Fitting a minibinder to a Smg homolog

How can a binder cover greasy side chains without leaving nearby charges short of partners? That is the problem posed by this site on the Smg protein homolog from Pseudomonadota, a largely helical surface where aromatic rings lie among acidic residues. All structures and binding effects here come from computation, not from experiment.

Target sequence: MKQHMMDVLVYVFENYMTEQYNLKKSGHRQLIINGLQQIGFHPGLIEEALLWLQQVSRTSDDLIQQSASGLRYYSQKEQQILGYEGIEFIDYLMAQHILDNHSRELLIDGLLYLKADNIEVDDLQWLALIILFSQPDQEQAFVDLERLLFDPTEIREH

Starting binder, 85 residues: SWKALKRELKAAIEAVIDEASTEREFLRLANQAAADTYEKTDFAELAEDWPAEDGEDGETAVRRSFRRLSVVLRLKALLEWRKRR

In silico complex, binder last:
């Protein structure tokens, strides 16, 4: 069976990051690596997933240099990866204030890091969740995303 | 224990995959399964062994962990339910 970085990320969140584990602590990181290897994930895939996740947990001033107007023009490569549906989903989350410029850029960078041929909306939902989960000042955005994904009254209006 | 709670929550949410006929029904049932598990959980007991971050109450921390786990499990189950359709 072919392994994907998203499978590693979802496993890590389900089994470790919803608990008291902290990737910044070397003992915790090694326990997570050992558990992932015991499940059968390849060490290279584990390294890529955990490196990306650690990077997401940091605040970066460099991302502030992206379009300050709130308008975002997608490159040809980004459009190819995201497709119409992906861009529409990201723009919707921006309009709902669930993503801000920083988290949007982390999400797009995560998609590029996945190196997948075709990105599904499911992958975008997971990455948005993981990014907001990992960001220290995004608790309200996380709650808003939870409501968007799971509130049956939000989905239907006739 | 946390491990037992996690197993119970996962089983309750996953059972909804076979039960629900529509996405609205899935969401209602999955949300209810999570809420029922939350309401019967003794978070004060779980917090006794829960490492707390500086300045944060242990019970608050474990309740947050439960909510986050619930979101992960519900999304997994929703995507599995959608795939089976």
């Amino acid at each position: 069976m072919k392994q994907h970085m998203m499978d590693v990320l979802v496993y890590v969140f389900e089994n470790y990051m919803t608990e008291q584990y902290n990737l910044k602590k070397s003992g915790h990181r090694q326990l997570i690596i050992n558990g992932l290897q015991q499940i059968g994930f390849h060490p290279g895939l584990i390294e890529e997933a955990l490196l990306w996740l650690q990077q997401v947990s940091r605040t970066s001033d460099d991302l502030i240099q992206q379009s300050a107007s709130g308008l975002r023009y997608y490159s040809q490569k980004e459009q190819q990866i995201l497709g119409y549906e992906g861009i529409e989903f990201i723009d919707y989350l921006m309009a709902q204030h669930i993503l801000d410029n920083h988290s949007r850029e982390l999400l797009i960078d995560g998609l590029l890091y996945l190196k997948a041929d075709n990105i599904e909306v499911d992958d975008l939902q997971w990455l948005a969740l993981i990014i907001l989960f990992s960001q220290p000042d995004q608790e309200q955005a996380f709650v808003d995303l939870e409501r968007l994904l799971f509130d049956p009254t939000e989905i239907r209006e006739h | 224990s946390w491990k037992a709670l996690k197993r119970e929550l996962k089983a309750a949410i996953e059972a909804v995959i076979d039960e629900a006929s529509t996405e609205r029904e899935f969401l209602r049932l999955a949300n209810q399964a999570a809420a029922d598990t939350y309401e019967k959980t003794d978070f004060a007991e779980l917090a006794e062994d829960w490492p707390a971050e500086d300045g944060e109450d242990g019970e608050t921390a474990v309740r947050r962990s439960f909510r986050r786990l619930s979101v992960v499990l519900r999304l997994k189950a929703l995507l599995e339910w959608r795939k089976r359709r």

The binder's fourth helix runs along the site, with further contacts from its first two helices and a loop. Each candidate adds mutations to the working design, the best so far, and is compared with it. Mutations always belong to the binder, and the target's residues are marked as such.

Problem: In helix 4, R67 grazes target E146 and L73 rests on target E14. What do R67Y and L73Y do?

Solution: The candidate is predicted to bind better and becomes the working design. Y67 packs against target F142, V143 and E146 and hydrogen-bonds to E146, while Y73 keeps the old contact. Tyrosine plausibly suits this mixed patch by offering both a ring and a hydroxyl, though neither mutation is tested alone.

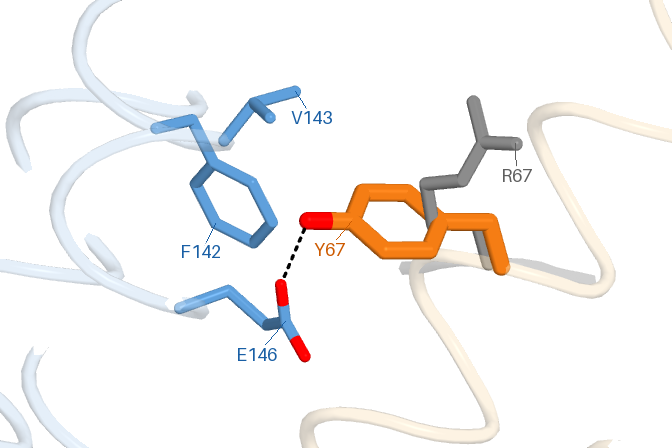
R67Y beside target F142, V143 and E146, with the old side chain gray, the new one orange and the target's residues blue. Only one of the repeated predictions is pictured each time, with dashes for its possible hydrogen bonds; the text goes by what most predictions agree on, which may be fewer bonds.

Problem: W2 in helix 1 hydrogen-bonds to target E19, N31 in helix 2 to the backbone of target F150, and Y67 to target E146. How do W2F, N31D and Y67R fare?

Solution: Predicted binding is worse. F2 still packs but cannot donate a hydrogen bond, D31 has no steady contact, and R67 only skims target E146. Any of these losses could be responsible.

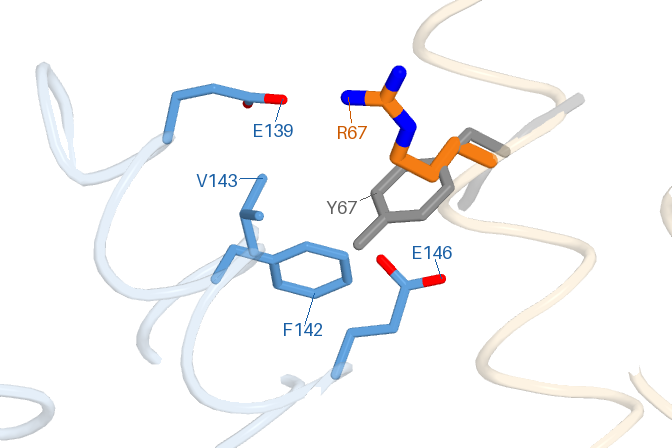
Y67R with target E139, F142, V143 and E146.

Problem: In helix 4, L69 packs against target T18, while R74 forms a salt bridge with target E146 and leans on F150. What follows from L69Q and R74V?

Solution: This is a far poorer predicted binder. Q69 gains hydrogen bonds to target T18 and the E14 backbone, and V74 still touches target F150. The salt bridge is gone, a likely cost on so acidic a surface, although Q69 may share the blame.

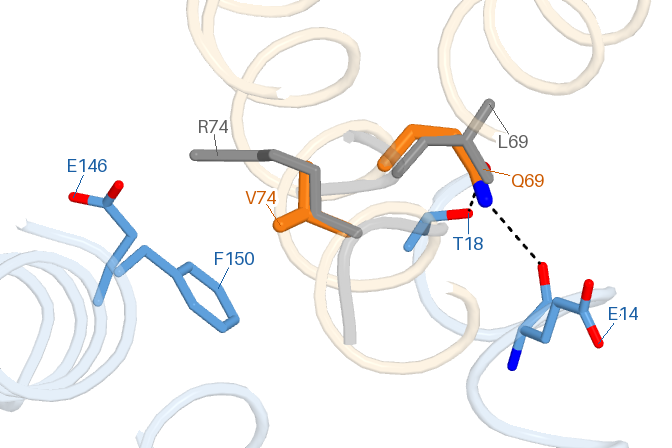
L69Q and R74V with target E14, T18, E146 and F150.

Problem: R24 in helix 2 hydrogen-bonds to the backbone of target P152 and pairs with target E157. L75 in helix 4 lies against target W126 and F150. What about R24A with L75I?

Solution: The pair is predicted to bind worse. A24 loses both polar links, while I75 keeps its neighbors and adds target L129. The lost links may matter, or isoleucine's early branch may fit the helix less well.

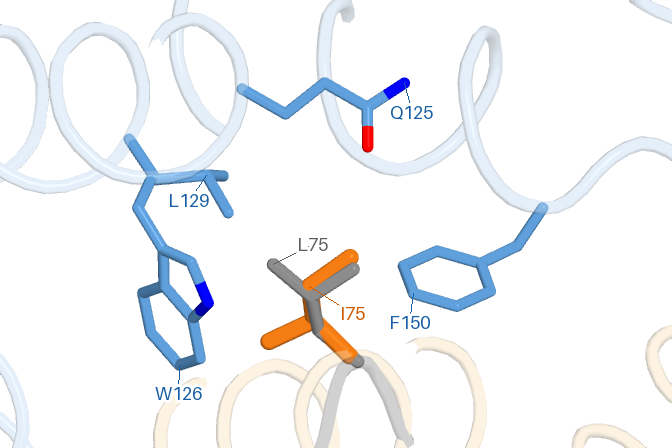
L75I among target Q125, W126, L129 and F150.

Problem: E23 in helix 2 touches target I155, and L79 in helix 4 packs against target D122 and W126. How does the binder respond to E23D and L79Q?

Solution: It is predicted to bind better, and both mutations enter the working design. D23 hardly reaches the target. Q79 preserves the packing and hydrogen-bonds to target Q125, W126 and the D122 backbone. The amide probably satisfies polar groups that leucine could only cover.

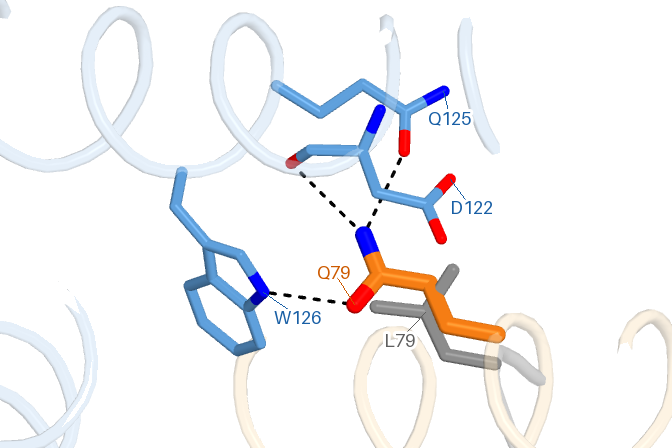
L79Q with target D122, Q125 and W126.

Problem: N31 hydrogen-bonds to the backbone of target F150, and L69 now just brushes target E14 and T18. What happens with N31I and L69Y?

Solution: The candidate is predicted to bind far worse. Its placement on the target is too uncertain for contacts to explain why. Isoleucine cannot make asparagine's side-chain hydrogen bond, and tyrosine might crowd the interface, but these are guesses.

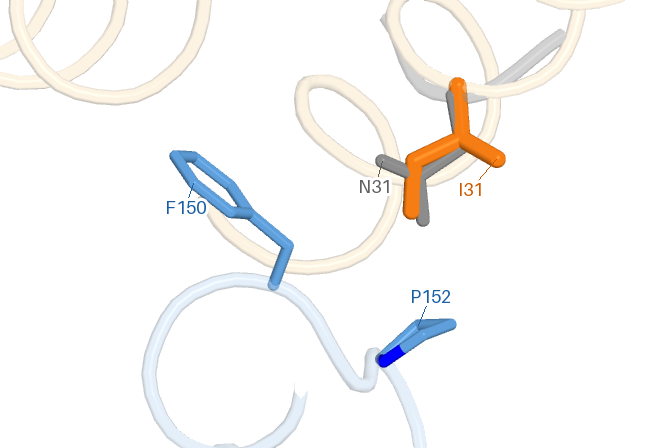
N31I, laid onto the earlier design's pose, near target F150 and P152.

Problem: R24 packs and hydrogen-bonds at target P152, L78 in helix 4 touches target F150, and terminal R85 has no steady partner. What is the effect of R24V, L78I and R85Q?

Solution: Predicted binding is about the same, so the working design stands. V24 shifts to target I155, I78 eases away from target F150, and Q85 stays free. The hydrogen bond from R24 therefore seems dispensable.

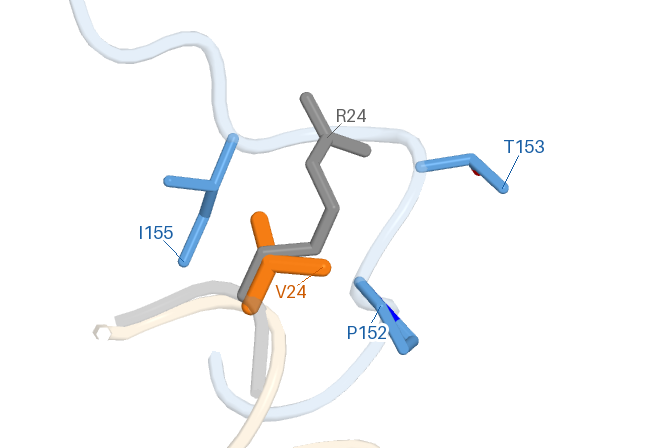
R24V near target P152, T153 and I155.

Problem: D23 grazes target I155, loop residue P51 grazes target Q20, and Q79 bonds to target D122, Q125 and W126. What comes of D23L, P51Q and Q79S?

Solution: A poorer predicted binder results. L23 packs against target I155 and Q51 loses contact. S79 retains only a hydrogen bond to target D122, suggesting that serine is too short to do glutamine's job.

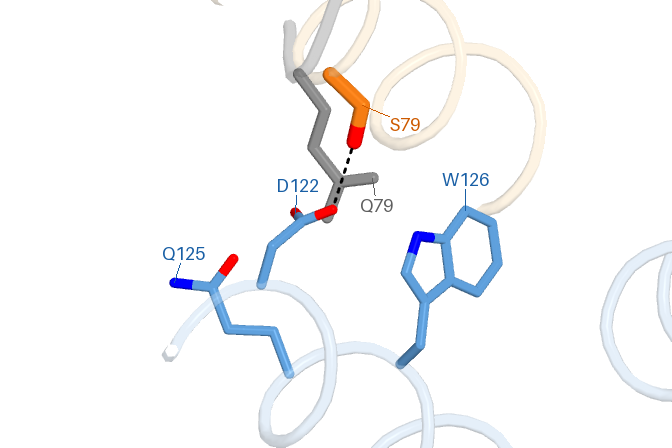
Q79S with target D122, Q125 and W126.

Problem: Loop residue E56 lightly touches target Q20, and V71 in helix 4 nestles against target L129, F142 and E146. How do E56D and V71A compare?

Solution: Together they are predicted to bind worse. D56 has no lasting contact, and A71 only skims target L129, F142 and F150. Alanine probably leaves this hydrophobic hollow underfilled.

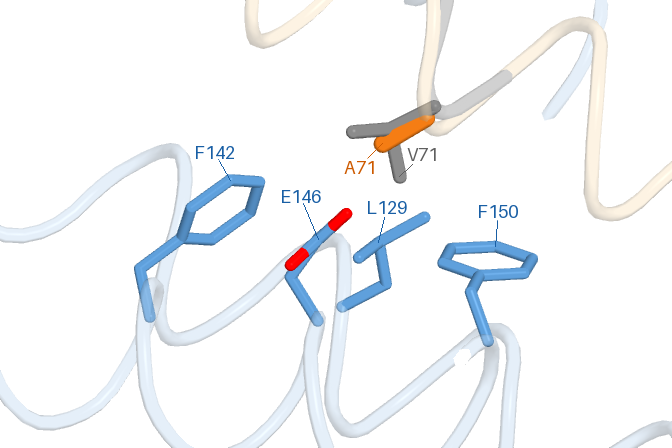
V71A amid target L129, F142, E146 and F150.

Problem: Y67 covers target F142, V143 and E146, L69 brushes target E14 and T18, and V72 in helix 4 meets target F13, E14 and W126. What do Y67R, L69F and V72A bring?

Solution: The model predicts worse binding. R67 trades the ring's contacts for a salt bridge with target E139, F69 adds nothing, and A72 lets go of target E14. The new charge pair apparently cannot repay the lost packing.

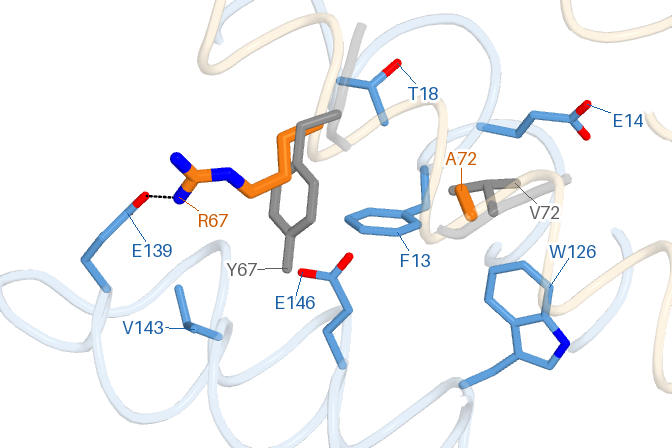
V72A and Y67R with target F13, E14, W126, E139, V143 and E146.

Problem: L27 in helix 2 lies on target F150, P152 and I155, and L78 also meets target F150. Where do L27Q and L78F lead?

Solution: Predicted binding hardly changes, and neither mutation is kept. Q27 gives up target I155 but hydrogen-bonds to the target's L149 backbone, while F78 still covers target F150. This edge appears to accept varied chemistry.

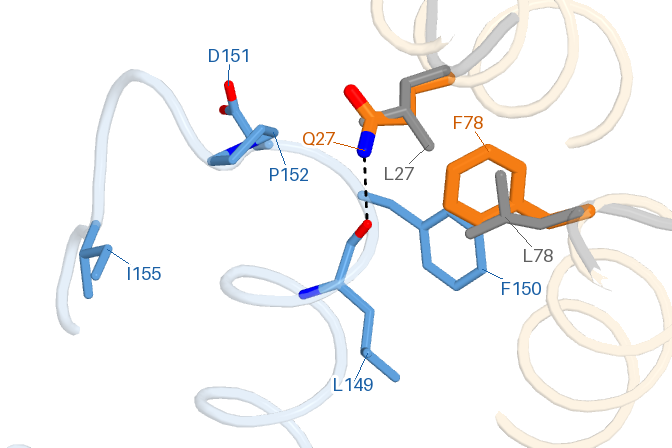
L27Q and L78F near target L149, F150, P152 and I155.

Problem: E56 sits at the fringe of target Q20, and L75 now packs against target Q125, W126 and F150. What about E56I with L75I?

Solution: The candidate is a poorer predicted binder. I56 makes no steady contact. I75 again reaches target L129, but binder V71 loses that residue and binder Q79 loses its bond to the target's D122 backbone. Both candidates carrying L75I fall short, hinting that leucine's shape fits better, though each has another mutation.

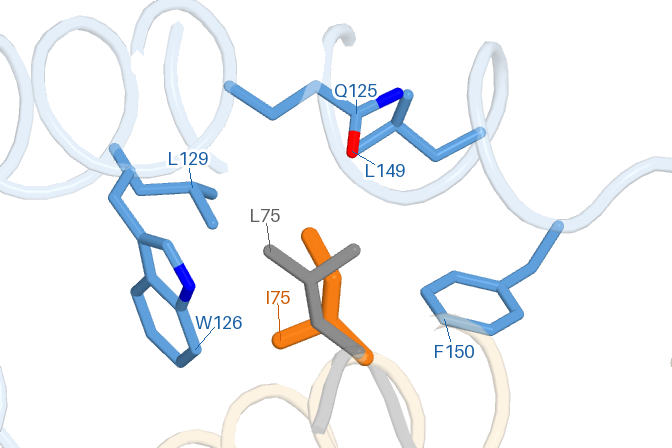
L75I with target Q125, W126, L129, L149 and F150.

Problem: Loop residue D54 has no steady partner, R68 in helix 4 rests on target T18 and F133, and V72 meets target F13, E14 and W126. What do D54N, R68V and V72I do?

Solution: This trio is predicted to bind better and is carried into the working design. N54 remains free, V68 adds target F13 and F142, and I72 keeps the same neighbors with more bulk. Binder Y73 also gains a hydrogen bond to target E14. Compact nonpolar groups likely suit this aromatic patch, though the credit cannot be divided.

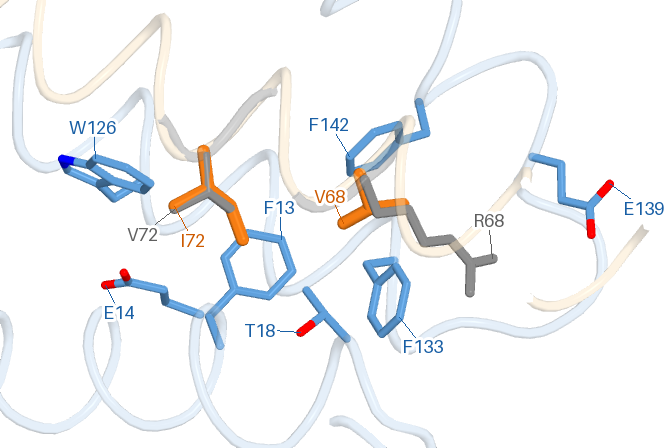
R68V and V72I with target F13, E14, T18, W126, F133 and F142.

Problem: K6 in helix 1 pairs with target E19, I72 packs against target F13, E14 and W126, and K76 in helix 4 pairs with target E14 beside W126. How do K6R, I72Y and K76R fare?

Solution: They are predicted to bind worse. R6 adds a salt bridge to target E14, Y72 hydrogen-bonds to it and reaches target V10, and R76 keeps lysine's contacts. These gains do not explain the decline, although crowding is possible.

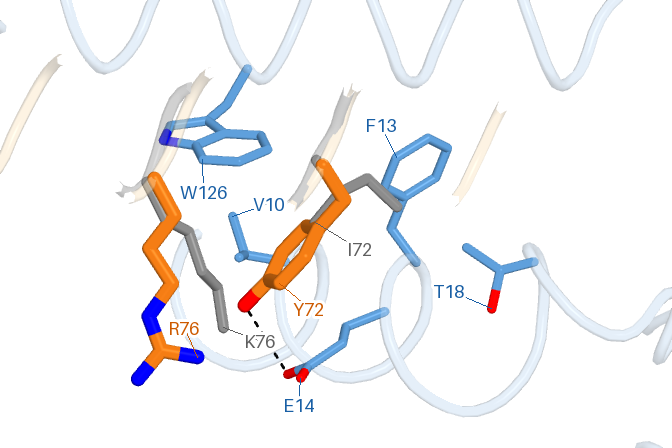
I72Y and K76R with target V10, F13, E14 and W126.

Problem: K10 in helix 1 now lacks a steady partner, and loop residue E53 grazes target Q20. What follows from K10R and E53K?

Solution: Predicted binding stays roughly level, and the working design is retained. R10 pairs with target E14 and K53 packs against target Q20. Such peripheral contacts may gain little over contact with water.

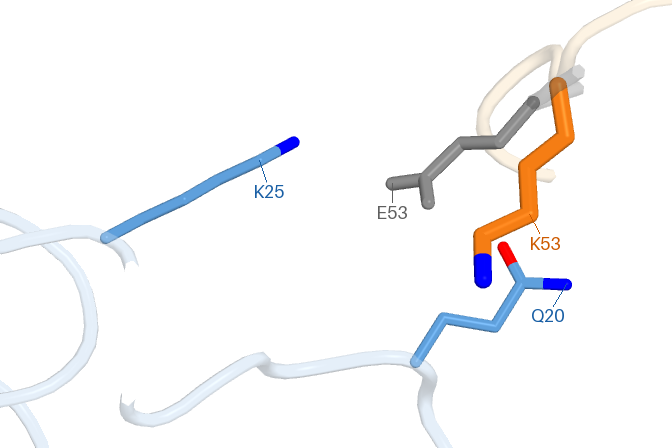
E53K near target Q20 and K25.

The best design overall carries E23D, D54N, R67Y, R68V, V72I, L73Y and L79Q. It has a confidently modelled interface and is predicted to bind far better than the start.

Final sequence: SWKALKRELKAAIEAVIDEASTDREFLRLANQAAADTYEKTDFAELAEDWPAENGEDGETAVRRSFYVLSVIYRLKALQEWRKRR

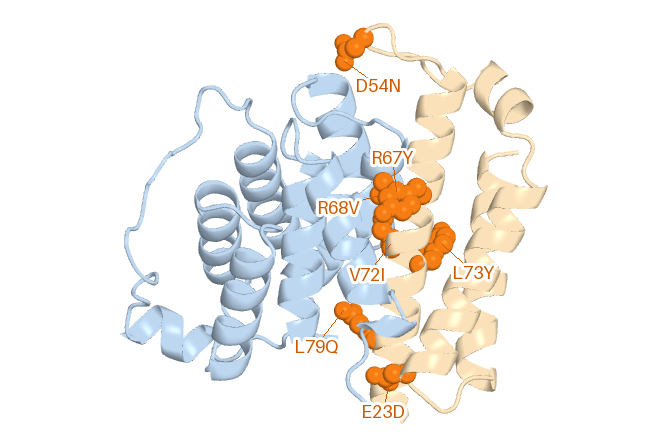
The final complex, with the target pale blue, the binder pale orange and side chains that differ from the start as orange spheres.

The predictions favor a fourth helix that lays medium-sized nonpolar side chains, V68, V71, I72 and L75, over target F13, W126, L129, F133, F142 and F150. Around them, they favor residues that both pack and make polar bonds: Y67 and R74 at target E146, Y73 and K76 at target E14, and Q79 at target D122, Q125 and W126. Elsewhere, the better designs keep binder W2 and K6 at target E19, and binder N31 at the target's F150 backbone.

Because mutations come in groups, the cautions are tentative. The predictions disfavor alanine at binder position 71, alanine or tyrosine at 72, isoleucine at 75, serine at 79, and replacing N31, Y67, L69 or R74 with the residues tried. Extra salt bridges alone offer no dependable predicted gain.